# Reshaping a nanobody against a bacterial EthD domain protein

The target is a bacterial EthD domain-containing protein.

Target sequence: MMVKLVAIYRKPEDIDAFDKHYFEVHGPLAEKMPGLIKMEVSKIYGTPMGESDLHLMAEMYFESKEALTEALSSSEGRAAGKDLRGFAGPIVSMHFAEVV

Starting nanobody, numbered sequentially along the chain: EVQLVESGGGVVQPGRSLRLSCAASGFTFSSGRMHWVRQAPGKGLEWIGNIRPGGTTYYNPSLKSLVTISRDDSTNTLYLQMNSLRAEDTAIYYCARLFFVIMGSPPTNGLGNYWGKGTLVTVSS

Predicted complex (target, then binder):
Amino acid sequence: MMVKLVAIYRKPEDIDAFDKHYFEVHGPLAEKMPGLIKMEVSKIYGTPMGESDLHLMAEMYFESKEALTEALSSSEGRAAGKDLRGFAGPIVSMHFAEVV
Amino acid sequence: EVQLVESGGGVVQPGRSLRLSCAASGFTFSSGRMHWVRQAPGKGLEWIGNIRPGGTTYYNPSLKSLVTISRDDSTNTLYLQMNSLRAEDTAIYYCARLFFVIMGSPPTNGLGNYWGKGTLVTVSS
Repeated sequence: MMVKLVAIYRKPEDIDAFDKHYFEVHGPLAEKMPGLIKMEVSKIYGTPMGESDLHLMAEMYFESKEALTEALSSSEGRAAGKDLRGFAGPIVSMHFAEVV
Repeated sequence: EVQLVESGGGVVQPGRSLRLSCAASGFTFSSGRMHWVRQAPGKGLEWIGNIRPGGTTYYNPSLKSLVTISRDDSTNTLYLQMNSLRAEDTAIYYCARLFFVIMGSPPTNGLGNYWGKGTLVTVSS
């Protein structure tokens, strides 16, 4: 059963600085994780009721829960996690999901 | 300058096979994860699959039995083998160097992503 690691980011104080770091530094680090099938990134632009407090959602796909756990424990996963905490720790939430 | 040039598209009959090629230049091909993505008329982008440095492949589950991705790092060439083609496989097929797939966007370069111009495959009697 394919699974996802989902990162959801609230709007940062400086959107341009956040985007530059995310796409130029963080994304490439995350892309190297072993077992990563693909990473889909979406900018959040609102809600049905108006504006959203959220900015960006990343979905990282793995073949199984075991593959995802192994990726997070790898040197590449730890490097991506360290970078994440450095630039987005206060604004990110992380979730595990199954693809049904 | 990064360039990705797809070739091998054209009109094919249903049930036939087709191999697409993508010639890459302007980056270290052997260190890059490479993708195939397609866009049927009037539809959004559909991810086909990718291949990592070293040759491990991942596929869209809905297409897995129909496609095979391979690479030749000595010639900087990416391949897509498609078998048992159907009318619904009619699409523009793109070769891409992607760090991430941006869903819903047109296939445009930027943010570390590079796309070819695409090659049209028409599956028709």

All structures and outcomes here are computed predictions, not laboratory measurements.

## Step 1: F100K

Problem: What happens when F100K puts a lysine into the binder's CDR3 loop?

Solution: Predicted affinity falls sharply, so the starting sequence remains the working design. F100 rests against the target's F23, M39 and V41, whereas the lysine variant cannot be placed reliably on the target. Those three residues are hydrophobic and probably offer little to offset the cost of taking a charge out of water.

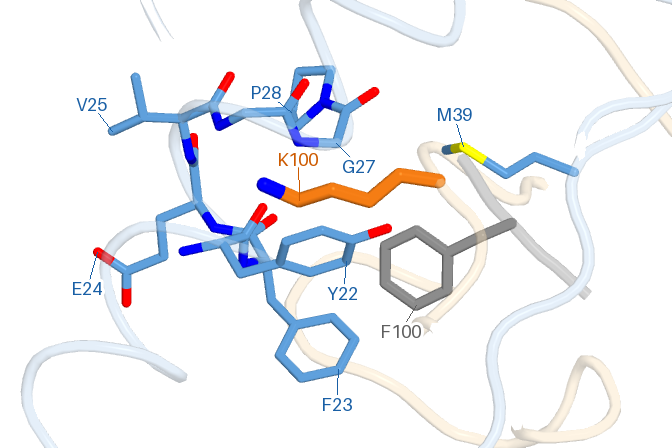
F100K laid onto the earlier design's pose near target Y22, F23 and M39, with the old side chain gray, the new one orange and target residues blue. The close-ups each come from a single predicted structure, whose polar contacts are dashed; only those that persist from model to model count as bonds in the text.

## Step 2: Y58W

Problem: How does Y58W, an exchange of aromatic residues in CDR2, affect the binder?

Solution: The variant is predicted to bind far more weakly, and Y58 stays. The tyrosine lies against target I37, but with tryptophan no convincing complex emerges. The larger ring system may not fit here, or the tyrosine's hydroxyl may matter.

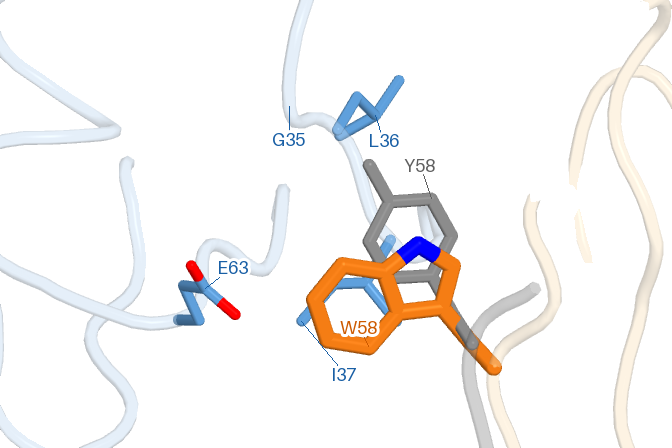
Y58W beside target G35, L36, I37 and E63.

## Step 3: L111Y

Problem: What does L111Y do by trading a branched side chain for a ring in CDR3?

Solution: Predicted binding is improved, and Y111 joins the working design. Leucine and tyrosine both contact target F23, so the gain plausibly comes from a better match between two aromatic rings. Elsewhere, the binder's framework residue P61 loses its contact with target M2, which appears dispensable.

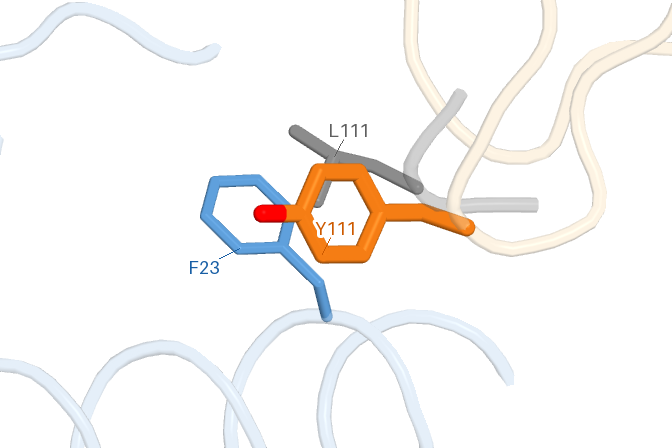
L111Y next to target F23.

## Step 4: R52N

Problem: How does the binder respond to R52N, which puts a short, neutral amide in CDR2?

Solution: Computed binding goes down steeply, and R52 is retained. In the working design, this arginine forms hydrogen bonds to the backbone of target K32 and M33. The variant has no dependable binding arrangement. Asparagine can also donate hydrogen bonds, but it is probably too short to reach these partners.

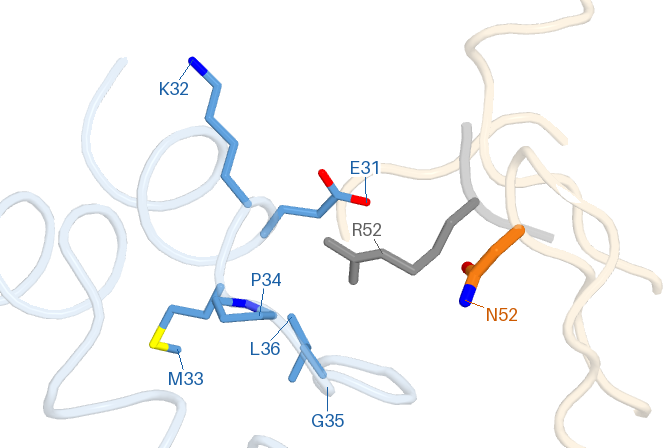
R52N alongside the target stretch from E31 to L36.

## Step 5: R33H

Problem: What follows when R33H brings histidine into the binder's CDR1?

Solution: The replacement is predicted to weaken binding greatly and is dropped. R33 makes a salt bridge with target E31 and hydrogen bonds to the backbone of E31, L36 and I37. With histidine, the binder's position is uncertain. A shorter, mostly uncharged side chain seems unlikely to do both jobs.

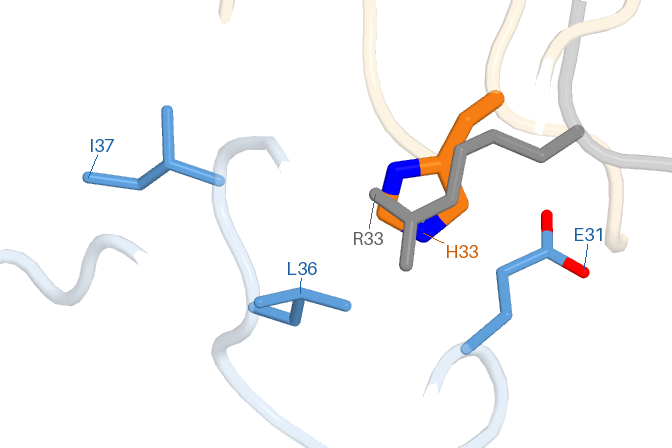
R33H with target E31, L36 and I37.

## Step 6: R33K

Problem: How does lysine compare at the same CDR1 position, in R33K?

Solution: Predicted affinity again falls a long way, so arginine remains. The variant yields no trustworthy complex, although lysine could in principle pair with target E31. This suggests that charge alone is insufficient. Arginine's flat guanidinium group donates hydrogen bonds in an arrangement that lysine's single amine cannot copy.

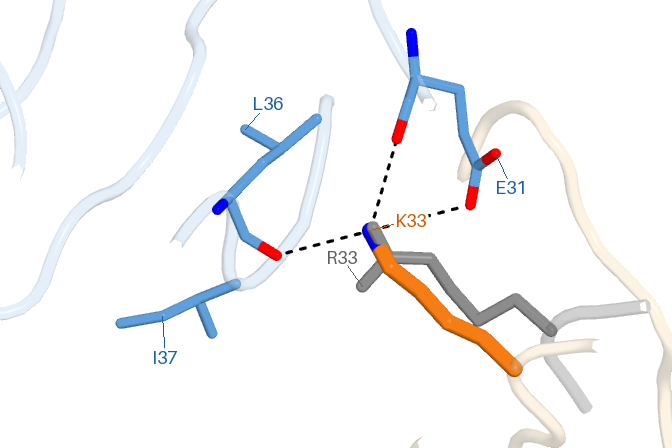
R33K near target E31, L36 and I37.

## Step 7: R52Y

Problem: What is the effect of an aromatic side chain in CDR2, introduced by R52Y?

Solution: Predicted binding is greatly reduced, and the working design keeps R52. Arginine reaches the backbone of target K32 and M33, while the tyrosine variant has no well-defined placement. Tyrosine is longer than asparagine, but neither offers the flexible arm and positive tip that this target loop seems to prefer.

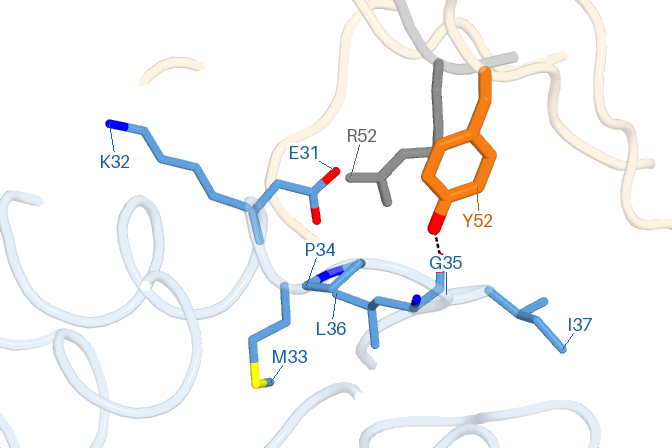
R52Y beside the target segment from E31 to I37.

## Step 8: F99I

Problem: Where does F99I, which swaps a CDR3 ring for a branched side chain, leave the binder?

Solution: It is predicted to bind much more tightly, and I99 is carried forward. Both residues sit against P28 and E31 on a target helix. Elsewhere, binder Y58 trades a contact with target L36 for one with E63, and binder V101 picks up target E40. The smaller isoleucine may let the whole binder settle into a better fit.

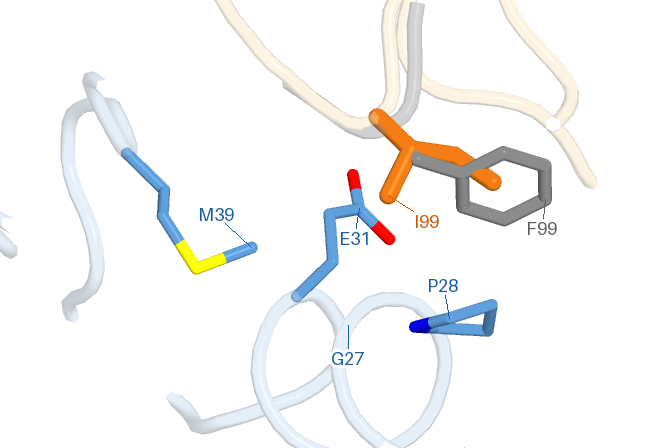
F99I among target G27, P28, E31 and M39.

## Step 9: I99S

Problem: What happens when I99S makes this CDR3 residue smaller still, and polar?

Solution: Computed binding goes down dramatically, so I99 stays. Isoleucine covers target P28 and E31, but the serine variant cannot be positioned with any certainty. Taken with the previous step, this suggests that the site wants a medium-sized hydrophobic group, with enough carbon surface to meet the proline ring.

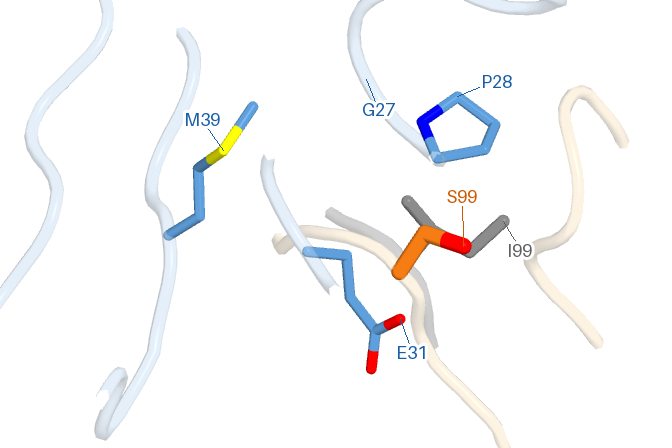
I99S near target G27, P28, E31 and M39.

## Step 10: Y111L

Problem: With I99 in place, what comes of restoring the starting CDR3 leucine through Y111L?

Solution: Predicted affinity falls, and tyrosine is kept. Either side chain touches target F23, so the identity of the partner does not explain the difference. The result agrees with step 3: tyrosine is favored over leucine whether binder position 99 holds phenylalanine or isoleucine.

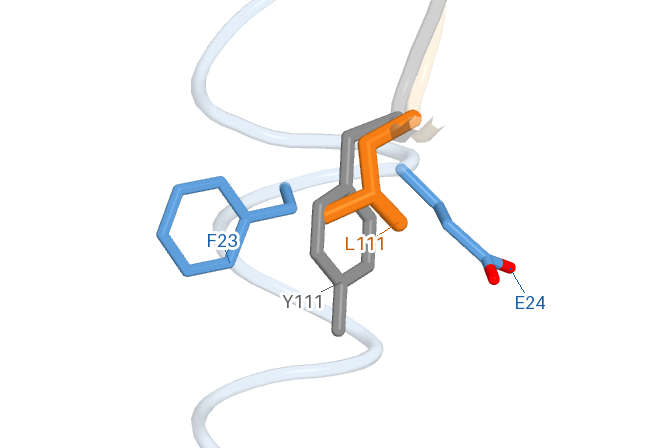
Y111L beside target F23 and E24.

## Step 11: R52N

Problem: How does the CDR2 replacement R52N fare now that the binder carries I99?

Solution: The variant is predicted to bind more weakly and is set aside. R52 now forms hydrogen bonds to the backbone of target M33 and L36, whereas asparagine only grazes L36. Binder R33 gains a contact with L36, but this does not make up the loss. The penalty is milder than in step 4, perhaps because I99 helps hold the interface together.

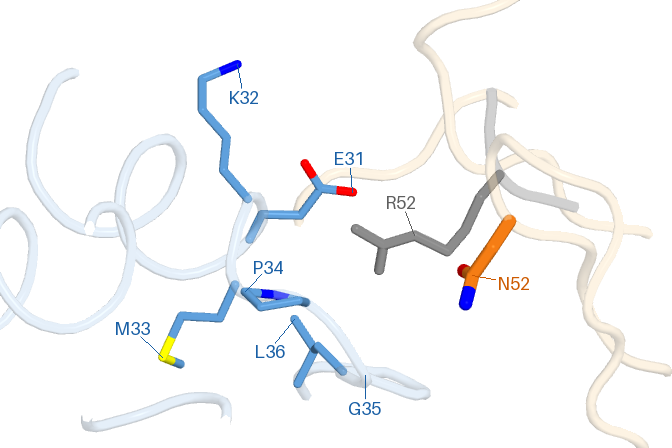
R52N with target residues E31 through L36, including M33.

## Step 12: Y111E

Problem: What does a negative charge do in CDR3 when Y111E introduces it?

Solution: Predicted binding is severely reduced, leaving Y111 in place. Glutamate still contacts target F23, while binder I99 gains target G27 and the framework's W47 loses target I37. A carboxylate is probably a poor substitute for a ring against phenylalanine, and the target's nearby E24 may also repel it.

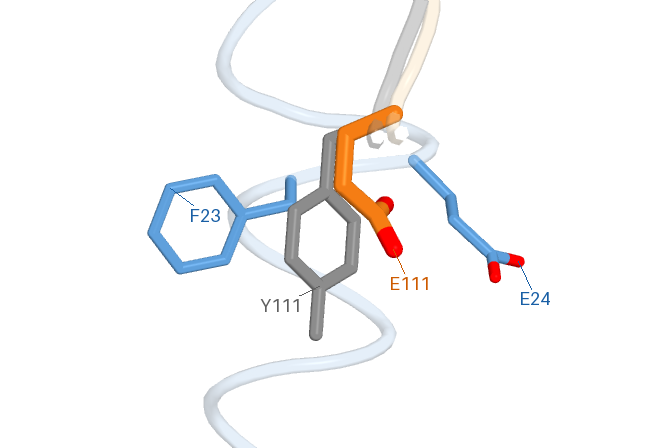
Y111E next to target F23 and E24.

## Step 13: Y111V

Problem: How does a compact hydrophobic residue perform at this CDR3 position, in Y111V?

Solution: Predicted affinity falls steeply, and tyrosine again stays. Valine touches target E24 as well as F23, and binder I99 gains target G27, so extra contacts need not mean a better design. Among the residues tried here, tyrosine's broad face probably covers F23 best, with leucine a partial substitute and valine too small.

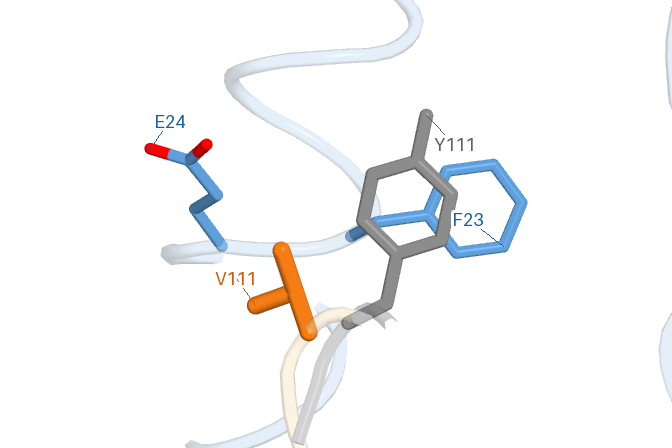
Y111V alongside target F23 and E24.

## Step 14: F100W

Problem: What results when F100W enlarges an aromatic side chain in CDR3?

Solution: The replacement is predicted to weaken binding and is not adopted. In the working design, F100 nestles among target Y22, F23, G27, M39 and V41. Tryptophan keeps only F23 and V41. Binder I99 gains target G27, but V101 loses target E40. The bulkier ring apparently cannot sit as snugly between the target's helix and strand.

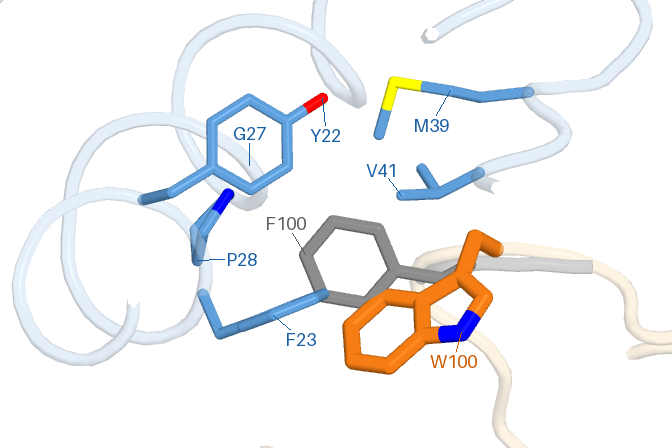
F100W among target Y22, F23, G27, P28, M39 and V41.

## Step 15: V101I

Problem: What does adding one carbon to a CDR3 side chain, through V101I, mean for the binder?

Solution: Predicted binding is essentially unchanged, so V101 remains. Valine touches target E40 and makes a backbone-to-backbone hydrogen bond with target M39. Isoleucine keeps both, adding contact with K38 and a backbone bond to V41. Binder M103 also gains contact with E40 and a backbone bond to V41. These additions bring no clear benefit, and the contacts do not reveal why.

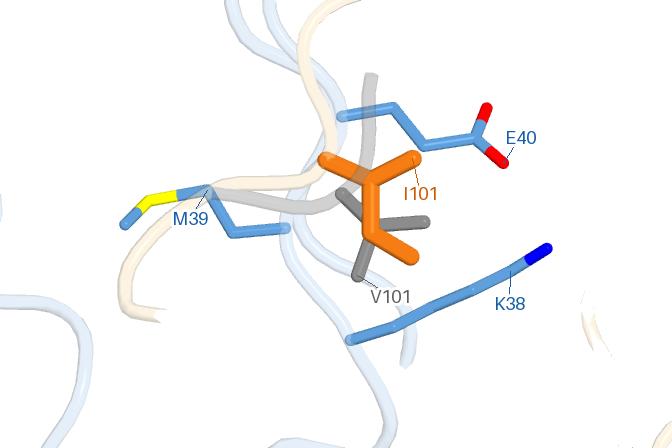
V101I beside target K38, M39 and E40.

## Step 16: F100N

Problem: How does the binder behave with the neutral, polar CDR3 replacement F100N?

Solution: It is predicted to bind far more weakly, and F100 is retained. No reliable complex is found for the variant. Asparagine probably leaves much of the space between target Y22, F23, M39 and V41 unfilled. Together with lysine and tryptophan, it points to a pocket that selects for both hydrophobicity and size.

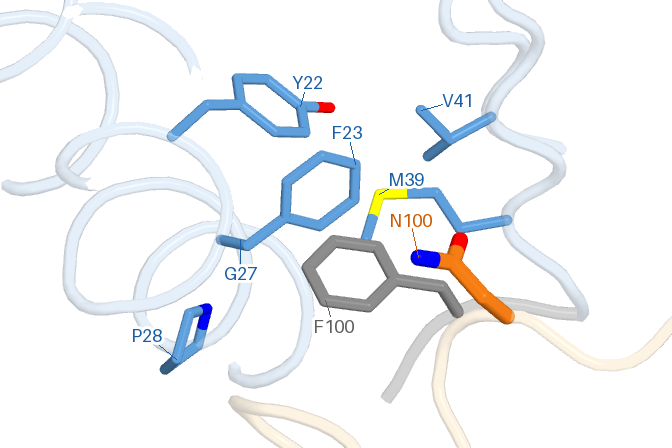
F100N with target Y22, F23, G27, P28, M39 and V41.

## Step 17: M103L

Problem: What comes of M103L, an exchange of hydrophobic residues in CDR3?

Solution: Computed binding goes up, and L103 enters the working design. Methionine has no consistent contact with the target at this stage, and leucine only brushes target E40. So light a touch hardly explains the gain. The less flexible leucine might help the loop hold its shape, but that is conjecture.

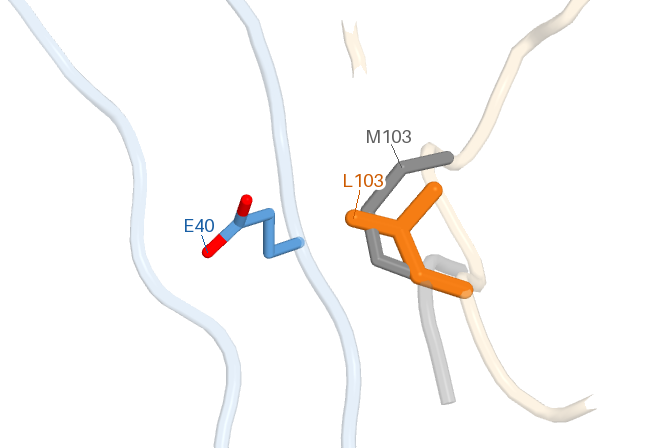
M103L near target E40.

## Step 18: L98K

Problem: What happens when L98K places a positive charge near the base of CDR3?

Solution: Predicted affinity falls drastically, so L98 stays. Leucine makes only glancing contact with target E31, and although lysine might seem a natural partner for that glutamate, the variant has no credible placement. Target contacts leave this unexplained. Leucine may support the loop, or lysine may disturb binder R33, which already pairs with E31.

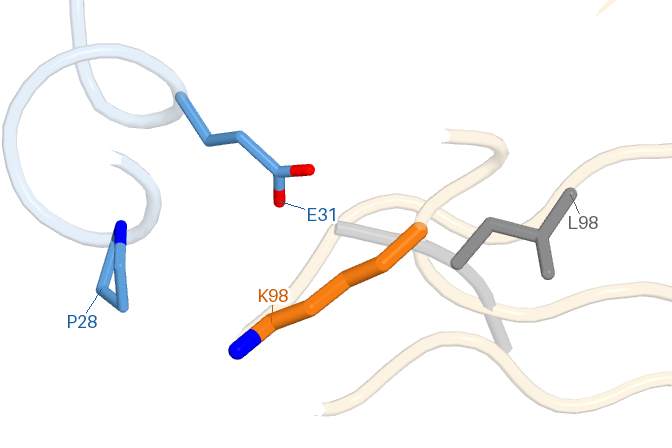
L98K beside target P28 and E31.

## The resulting design

The best design of the series carries F99I/M103L/L111Y and is predicted to bind much more tightly than the start, with a confidently modelled interface.

Final sequence: EVQLVESGGGVVQPGRSLRLSCAASGFTFSSGRMHWVRQAPGKGLEWIGNIRPGGTTYYNPSLKSLVTISRDDSTNTLYLQMNSLRAEDTAIYYCARLIFVILGSPPTNGYGNYWGKGTLVTVSS

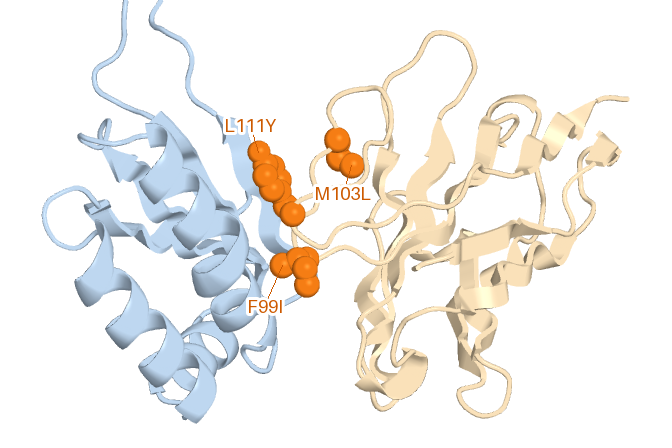
The whole final complex, with the target pale blue, the binder pale orange and the F99I/M103L/L111Y side chains as orange spheres.

## What this target wants from a binder

The predictions favor a CDR3 with hydrophobic side chains of well-matched size. Binder position 100 prefers phenylalanine, which fits among target Y22, F23, G27, M39 and V41. Position 99 does best with isoleucine against target P28 and E31, and position 111 with a tyrosine ring against target F23. Position 101 bonds through its backbone to target M39 and accepts valine or isoleucine. Leucine is favored over methionine at 103, despite having little contact with the target.

Beside that patch, the predictions favor two arginines: binder R33 for the charge of target E31 and the nearby backbone, and R52 for the backbone of target M33 and L36. Binder Y58 rests on target I37 and E63. Binder W47 lies against target I37 and K38, and N50 bonds to the I37 backbone, though neither binder position is varied here.

The replacements to avoid, by these predictions, are charged or polar ones like those tried at binder positions 98, 99 and 100, tryptophan at 58 or 100, nonaromatic residues at 111, and substitutes for either arginine, even a lysine that preserves the charge at 33.